Researcher: An isoleucine on the target lies against both of the first two helices of a 67-residue minibinder. The target is the nucleoside diphosphate kinase regulator from Devosia.

Target sequence: MTEIRRDLTPPLTLGQTDHTKLYALGEAGLDRNPDLAEILLTELDRAKVVNDAKLPDGVVRMGSRVTFETNSGQEQTVTLAYPVDANIEEGRISVMTPIGVALIGLKAGQSITWHDRADKRHKLTVLKVESAALAD

Starting binder: SKLRRWMNLIKVLIEYQGGPNEEVLEMLKKAAKKKEAKKALKKVLKKNRKEIDEEMYKAIKKILKEN

In silico complex, binder last:
Amino acid sequence: MTEIRRDLTPPLTLGQTDHTKLYALGEAGLDRNPDLAEILLTELDRAKVVNDAKLPDGVVRMGSRVTFETNSGQEQTVTLAYPVDANIEEGRISVMTPIGVALIGLKAGQSITWHDRADKRHKLTVLKVESAALAD
Amino acid sequence: SKLRRWMNLIKVLIEYQGGPNEEVLEMLKKAAKKKEAKKALKKVLKKNRKEIDEEMYKAIKKILKEN
């Protein structure tokens, strides 16, 4: 059924630019990946939207370079990107992936747990968030 | 090394899907156009075969065959 179940959390805080673009992306995704798109749109509907300049440092946003740890202890660093800008060679992953949707809006020290289609439990813990200006 | 970095990222993208994802497959298709990234993808499939969803594995094999 649902491929991702986020823990009950306070609403995310997003900058105006990201909220607008992510909403359009989620709506476009309803045909191809309805489960993931529905999760994204649900979070966007309840999100607190602020001016881009007022988004706190350390919150994962589009363009953030995020270091996270898996439940097996594996550490990875990725940059969150819109689909057109995704590039594995540069470490940029699309937000329209389970990992991408899970990371948006988290801060260092926060974790998220979900179950995949095979009912395998996954957990990510955010270790570090770097701003888009430093990541580029 | 660059190859090791690519293998690690590819593994994370594939392992956490639980099944095919068109966005991930498109990213892998773009990467497979380059010889080094294609080699990394092949190694990830071989080393992690039992951790990869069967339908995702089939989709990736198709990408490798067509590129």
């Amino acid at each position: 059924m649902t491929e991702i179940r986020r823990d009950l959390t306070p609403p995310l805080t997003l900058g105006q630019t990201d909220h607008t673009k992510l909403y359009a992306l989620g709506e476009a995704g309803l045909d191809r990946n309805p489960d993931l798109a529905e999760i994204l749109l649900t979070e966007l509907d309840r999100a607190k939207v602020v001016n881009d300049a007022k988004l706190p440092d350390g919150v994962v946003r589009m363009g953030s370079r995020v270091t996270f740890e898996t439940n097996s202890g594996q550490e990875q660093t990725v940059t969150l990107a819109y689909p057109v800008d995704a590039n594995i060679e540069e470490g940029r992953i699309s937000v329209m992936t389970p990992i991408g949707v899970a990371l948006i809006g988290l801060k260092a020290g926060q974790s998220i747990t979900w179950h995949d289609r095979a009912d395998k439990r996954h957990k990510l813990t955010v270790l570090k968030v770097e701003s888009a200006a430093l990541a580029d | 090394s660059k190859l090791r970095r690519w293998m690690n990222l590819i593994k994370v993208l594939i392992e956490y899907q639980g099944g095919p994802n068109e966005e991930v497959l498109e990213m892998l298709k773009k990467a497979a156009k380059k010889k080094e990234a294609k080699k990394a993808l092949k190694k990830v499939l071989k080393k992690n075969r039992k951790e990869i969803d069967e339908e995702m594995y089939k989709a990736i094999k198709k990408i490798l065959k067509e590129n």

How does the binder sit?

Modeller: That isoleucine is the target's I88, met by binder L9, I10, L13, M27 and A31. Binder Y16 lies against target I99, W114 and H122, and binder E23 hydrogen-bonds to target S94. Every structure and effect here comes from prediction, with nothing measured. We compare each mutant with the template, the best design so far.

Researcher: Would G18V, in the loop after helix 1, be worth keeping?

Modeller: Not especially; predicted binding barely changes. The glycine only grazes target D116, R117 and A118. Valine rests on D116 and R117 and makes a backbone hydrogen bond to R117, but the extra contact brings no clear benefit.

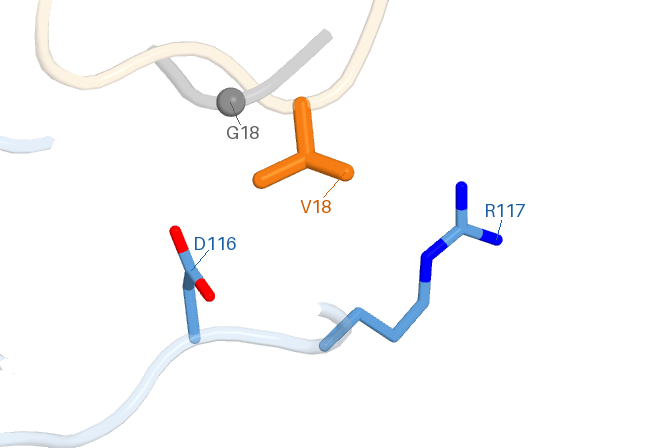
G18V beside target D116 and R117, with the old side chain in gray, the new in orange and target residues in blue. Here and below, any dashes link polar atoms that lie close in one sampled model; the discussion ignores those that don't recur across predictions.

Researcher: Up, down or flat: what does M27R in helix 2 do to binding?

Modeller: Down, by prediction. Methionine lies across target A86, I88, I93 and S94, a mostly nonpolar patch. The arginine mutant has no reliable pose, so its contacts are unknown, but burying a charge there is probably costly.

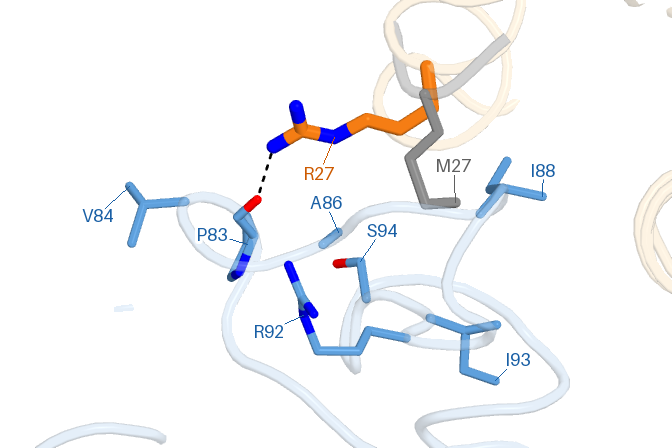
M27R with target P83, V84, A86, I88, R92, I93 and S94.

Researcher: Rate its neighbour, L28N.

Modeller: Very harmful, the prediction says. Leucine only brushes target I88, and the mutant cannot be placed with confidence. So slight a contact hardly explains the loss; perhaps leucine supports the binder's own core, where polar asparagine would fit poorly.

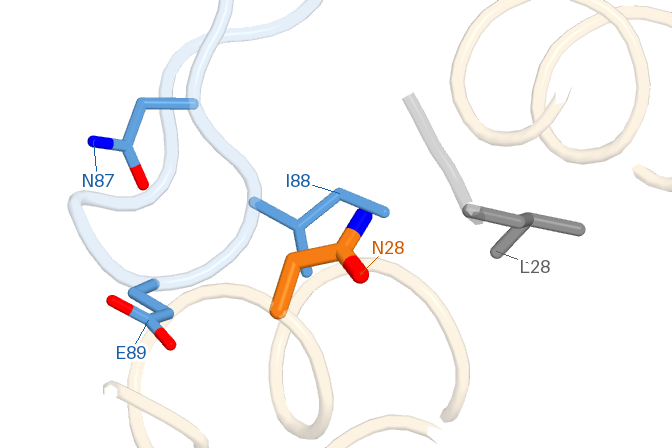
L28N laid onto the earlier design's pose, near target N87, I88 and E89.

Researcher: Does P20Y, in the loop, enhance binding?

Modeller: No, modelled binding is about the same. Proline and tyrosine both just skim target R117, so the ring finds little to hold. New hydrogen bonds from binder N8 to target Q74 and binder Y16 to target N71 make no evident difference.

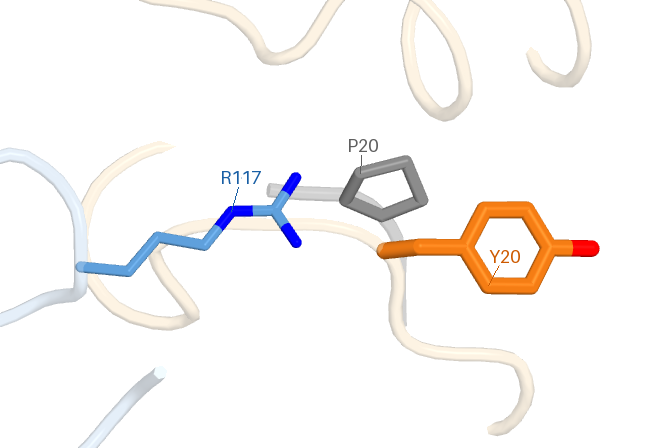
P20Y next to target R117.

Researcher: If I introduce N21D in the same loop, does binding go down?

Modeller: No, it is predicted to go up, and this becomes the template. Asparagine sits loosely near target N33, L36, M96, T97 and P98. Aspartate, similar in size but negative, forms a salt bridge with target R117. Binder Q17 also gains a backbone-to-backbone hydrogen bond with R117, and binder W6 bonds to the backbone of target E89. The charge pair plausibly anchors the loop.

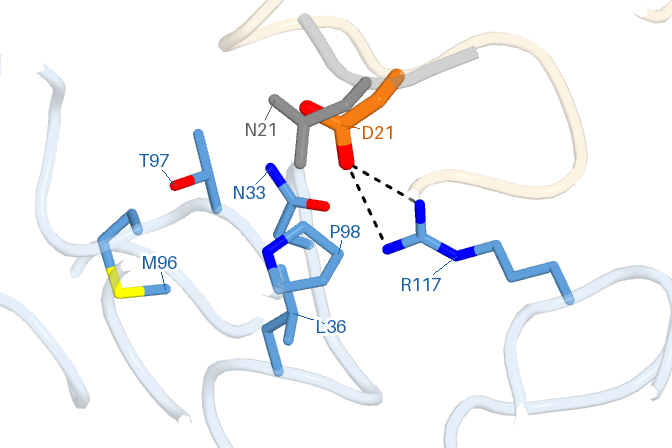
N21D among target N33, L36, M96, T97, P98 and R117.

Researcher: Would R5F/I10L, both in helix 1, be worth adopting?

Modeller: No, computed binding declines. Arginine lightly touches target E89, whereas phenylalanine grazes target Q76, T77 and G91. Leucine keeps isoleucine's contact with target I88, and binder W6 loses its bond to E89. Removing a positive charge near that glutamate may hurt, but the two substitutions cannot be separated.

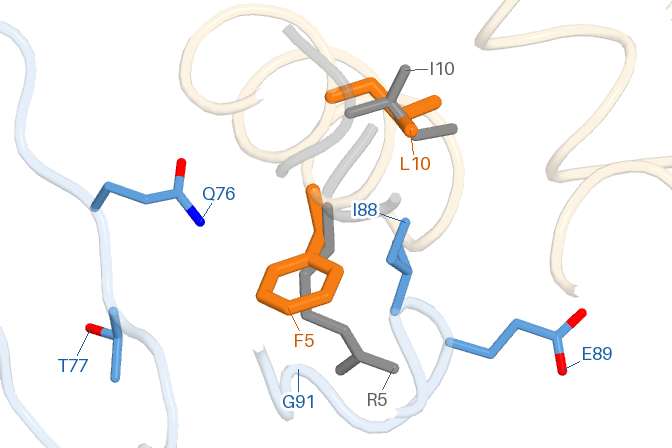
R5F/I10L with target Q76, T77, I88, E89 and G91.

Researcher: Which way does binding move with E15L, later in helix 1?

Modeller: Down, in the prediction. Either side chain makes only glancing contact with target D116 and H122, so local contacts do not explain it. Elsewhere, binder K11 and V12 gain target Q74 and F68, while binder L9 leaves target I93 and binder W6 and A37 lose contacts with target E89. The helix may settle differently.

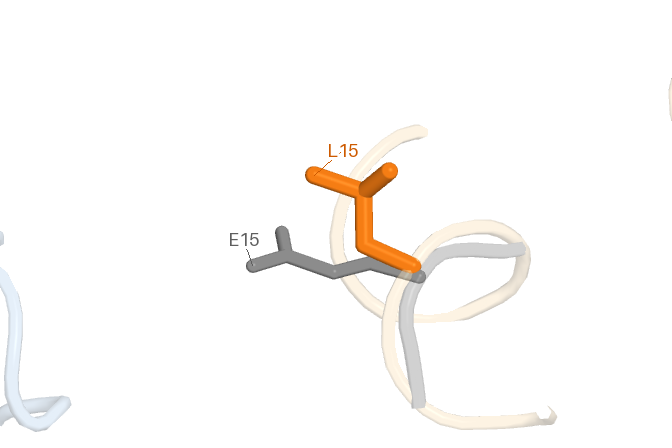
E15L, with no target residue close enough to be drawn.

Researcher: How do you rate L9A in helix 1?

Modeller: Most likely harmful to predicted binding. Leucine fits against target I88, G91 and I93, while alanine scarcely reaches the two isoleucines. Binder W6 takes up contact with I88 as binder I10 loses it, and binder E23 loses target M96. This patch seems to need a longer hydrophobic side chain.

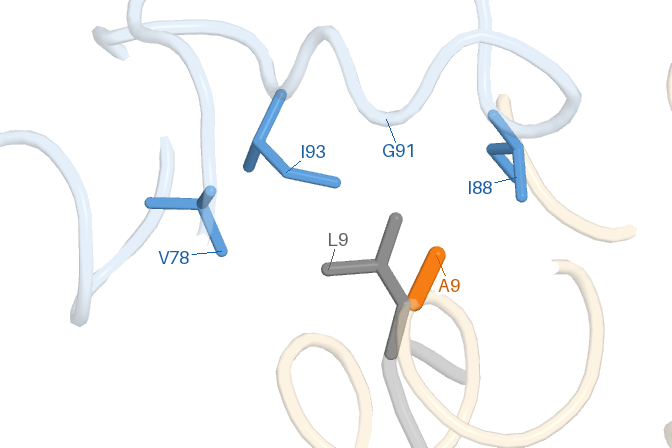
L9A facing target V78, I88, G91 and I93.

Researcher: Does D21W in the loop strengthen binding?

Modeller: No, it sharply reduces predicted binding. Tryptophan lies against target I4, L36 and P98, but gives up the salt bridge to target R117, and binder Q17 loses its backbone bond there too. Added nonpolar contact apparently cannot replace that polar anchor.

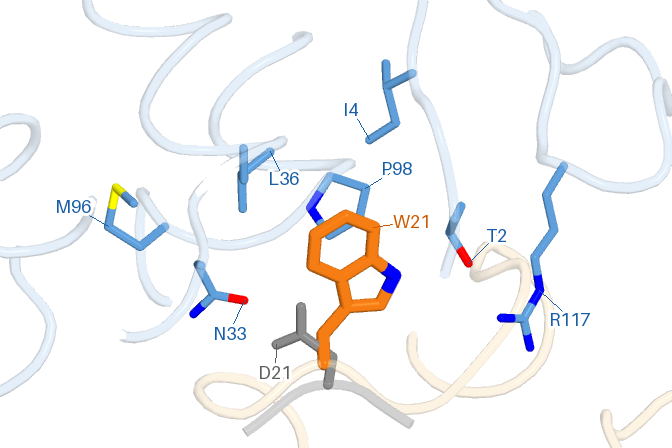
D21W with target T2, I4, N33, L36, M96, P98 and R117.

Researcher: If I introduce L9A/K30A, does binding go down?

Modeller: Yes, it is expected to drop. Of the leucine's partners, A9 keeps only target I88. In helix 2, K30 grazes target P83, V84 and A86, while alanine has no lasting contact. Binder M27 also loses target I93. Since L9A is unfavorable alone, this says little about K30A beyond its failing to rescue the loss.

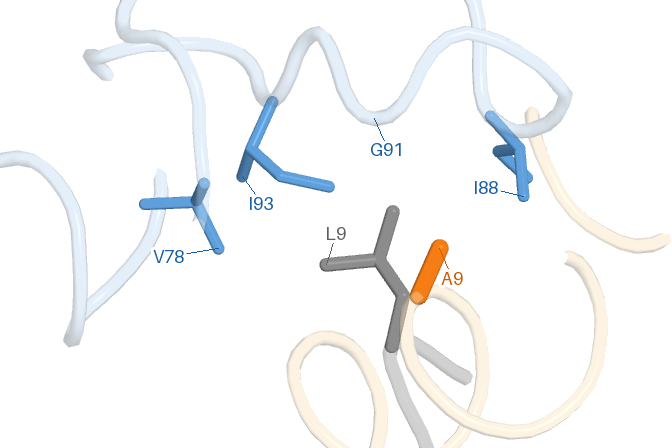
The L9A substitution of this pair, with target V78, I88, G91 and I93.

Researcher: Would Y16A, near the end of helix 1, be worth keeping?

Modeller: Yes, modelled binding improves, and it joins N21D in the template. Tyrosine lies against target I99, W114 and H122. Alanine still meets I99 and W114, adds target P98 and makes a backbone hydrogen bond to W114, while the backbone of binder E15 bonds to H122. I infer that removing the ring lets the helix end come close enough for its backbone to engage.

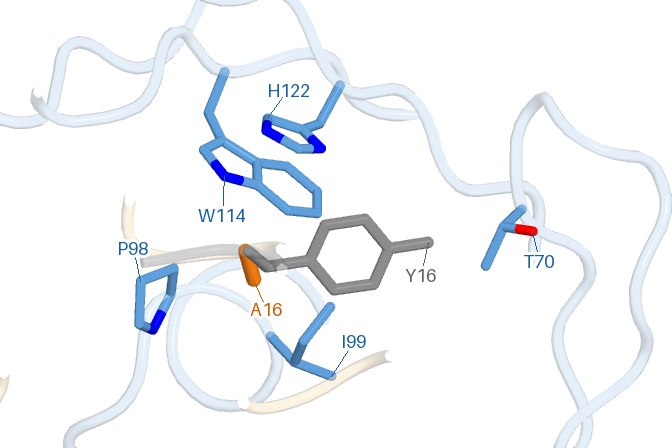
Y16A with target T70, P98, I99, W114 and H122.

Researcher: Up, down or flat for W6L/Q17A, both in helix 1?

Modeller: Up, as computed, so the template takes both. Leucine gives up tryptophan's hydrogen bond to target E89 but rests against both E89 and I88. Alanine drops glutamine's contact with target P98 and keeps the backbone bond to target R117. Binder K2 gains a salt bridge with E89, binder V12 reaches target F68 and binder P20 reaches target M1, though binder D21 loses a bond to target N33. Smaller side chains may seat the helix better, but neither substitution can take the credit alone.

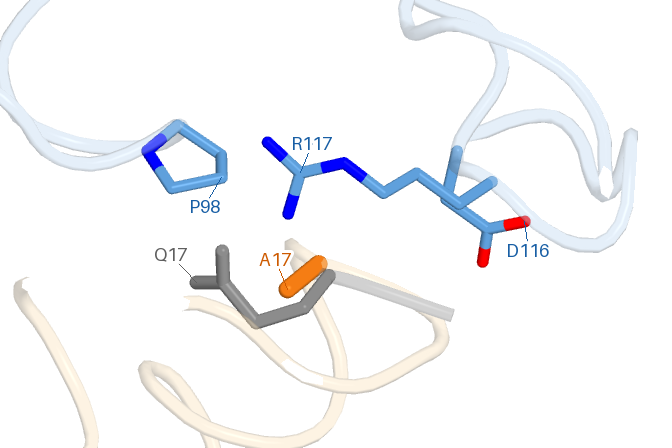
The Q17A substitution of this pair, with target P98, D116 and R117.

Researcher: Rate A17E at that same position.

Modeller: Harmful, going by the prediction. Glutamate keeps the backbone bond to target R117, adds a salt bridge to it and touches target P98, so the contacts do not account for the decline. Possibly a second acid competes with binder D21 for the arginine, or sits uncomfortably near target D116.

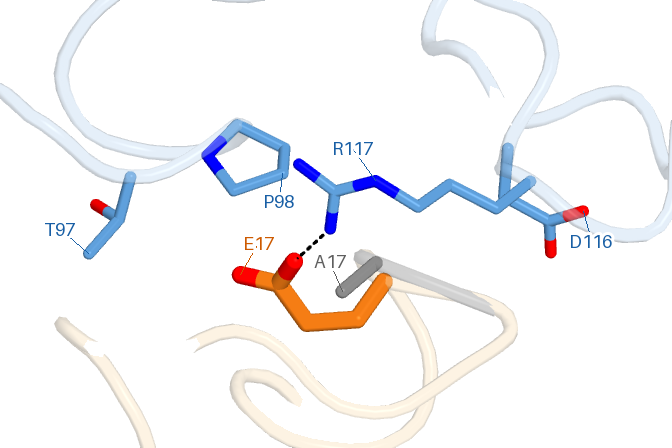
A17E with target T97, P98, D116 and R117.

Researcher: Does A31F in helix 2 enhance binding?

Modeller: No, predicted binding is essentially unaltered. Alanine touches target I88, and phenylalanine extends to target E89 as well. Binder L9 and L13 gain target V78 and I99, but binder K2 and K34 lose their contacts with E89. Gains and losses may cancel.

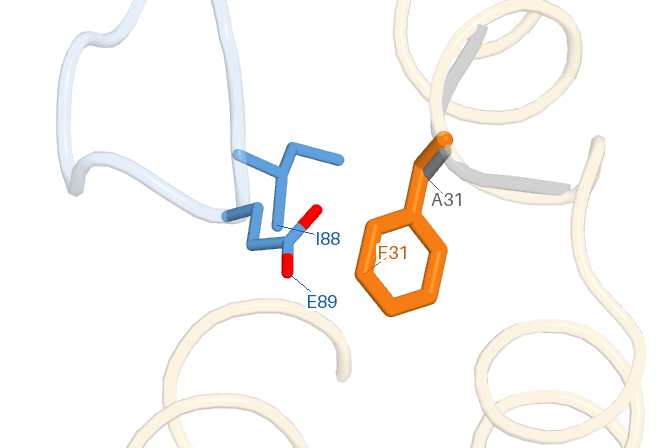
A31F against target I88 and E89.

Researcher: With G19A/E23I, does binding go down?

Modeller: Yes, steeply in the prediction. In the loop, glycine skims target M1 and R117, while alanine presses on R117, and binder P20 loses its backbone bond to that arginine. In helix 2, isoleucine keeps glutamate's contacts with target M96 and T97 but loses P83 and the hydrogen bond to S94. Either substitution could be responsible, and a new salt bridge from binder E22 to target R32 does not compensate.

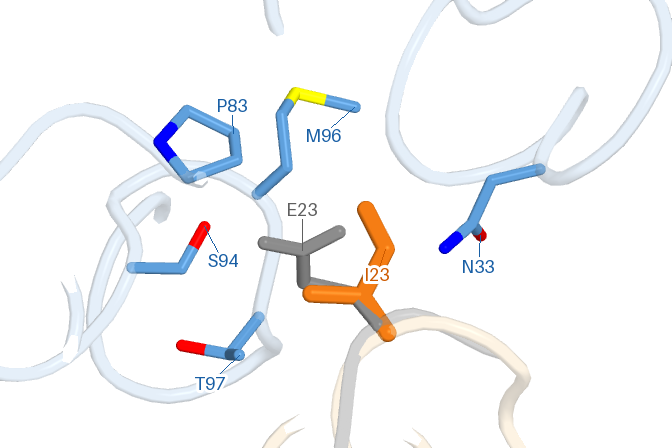
The E23I substitution of this pair, with target N33, P83, S94, M96 and T97.

Researcher: Would G19Y by itself be worth adopting?

Modeller: No, computed binding declines greatly. Tyrosine leans on target R117, which glycine only brushes, but the backbone bonds from binder E15 to target H122 and binder A16 to target W114 disappear. Both mutants that replace this glycine fare much worse, which suggests the turn needs its small size or backbone freedom, though only this one isolates the position.

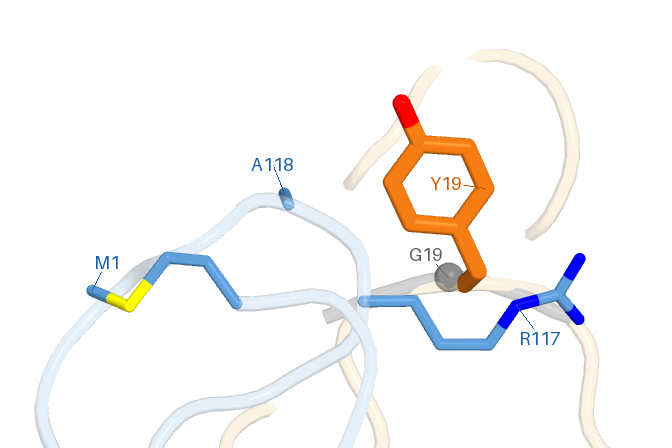
G19Y with target M1, R117 and A118.

Researcher: Up, down or flat with N8S in helix 1?

Modeller: Flat, as modelled, so the template stays. Asparagine lightly touches target Q74 and Q76, and serine hydrogen-bonds to Q76. Binder E22 pairs with target R32, while binder P20 loses target M1. A hydrogen bond at the edge may gain little over one to water.

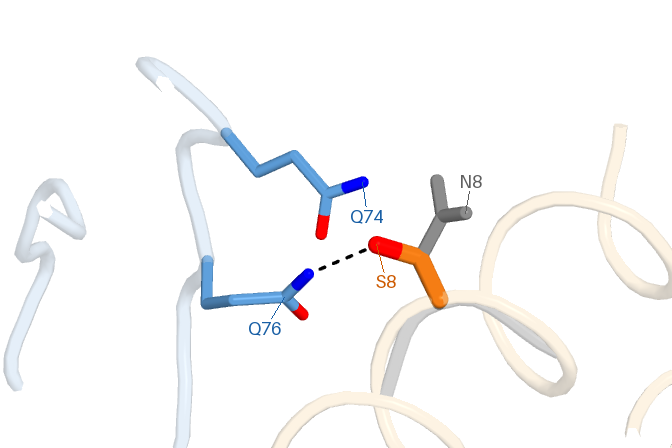
N8S near target Q74 and Q76.

Researcher: Which design comes out best overall?

Modeller: The one carrying W6L/Y16A/Q17A/N21D. Its predicted binding is far better than the starting design's, and its modelled interface is confident.

Final binder: SKLRRLMNLIKVLIEAAGGPDEEVLEMLKKAAKKKEAKKALKKVLKKNRKEIDEEMYKAIKKILKEN

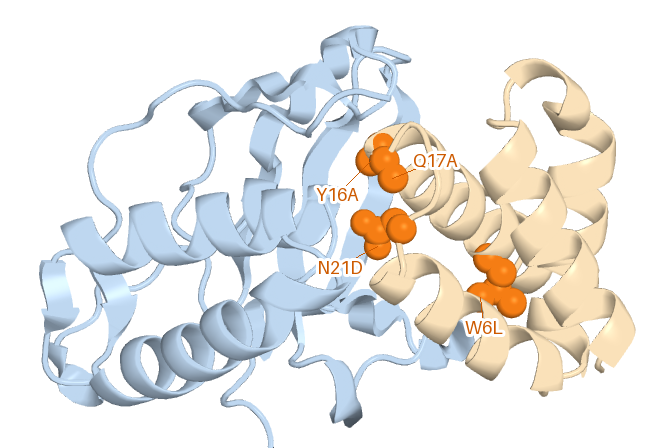
The final complex, with the target in pale blue, the binder in pale orange and side chains that differ from the start as orange spheres.

Researcher: What does this target want from a binder?

Modeller: The predictions favor hydrophobic cover over target I88 and I93, supplied by binder L9, L13 and M27, with L6, I10 and A31 also on I88. They favor alanine at binder 16, where the helix backbone bonds to target W114 and H122, and aspartate at 21 to pair with target R117. Alanine at 17 and leucine at 6 are favored as a pair. The best design also keeps binder K2 paired with target E89 and binder E23 bonded to target S94, though neither is tested alone.

They disfavor shortening binder L9, putting arginine at 27, asparagine at 28, leucine at 15 or glutamate at 17, and adding bulk at G19 or D21. Substitutions at binder 8, 18, 20 and 31 leave predicted binding about level, so extra contact alone is a poor reason to keep a change.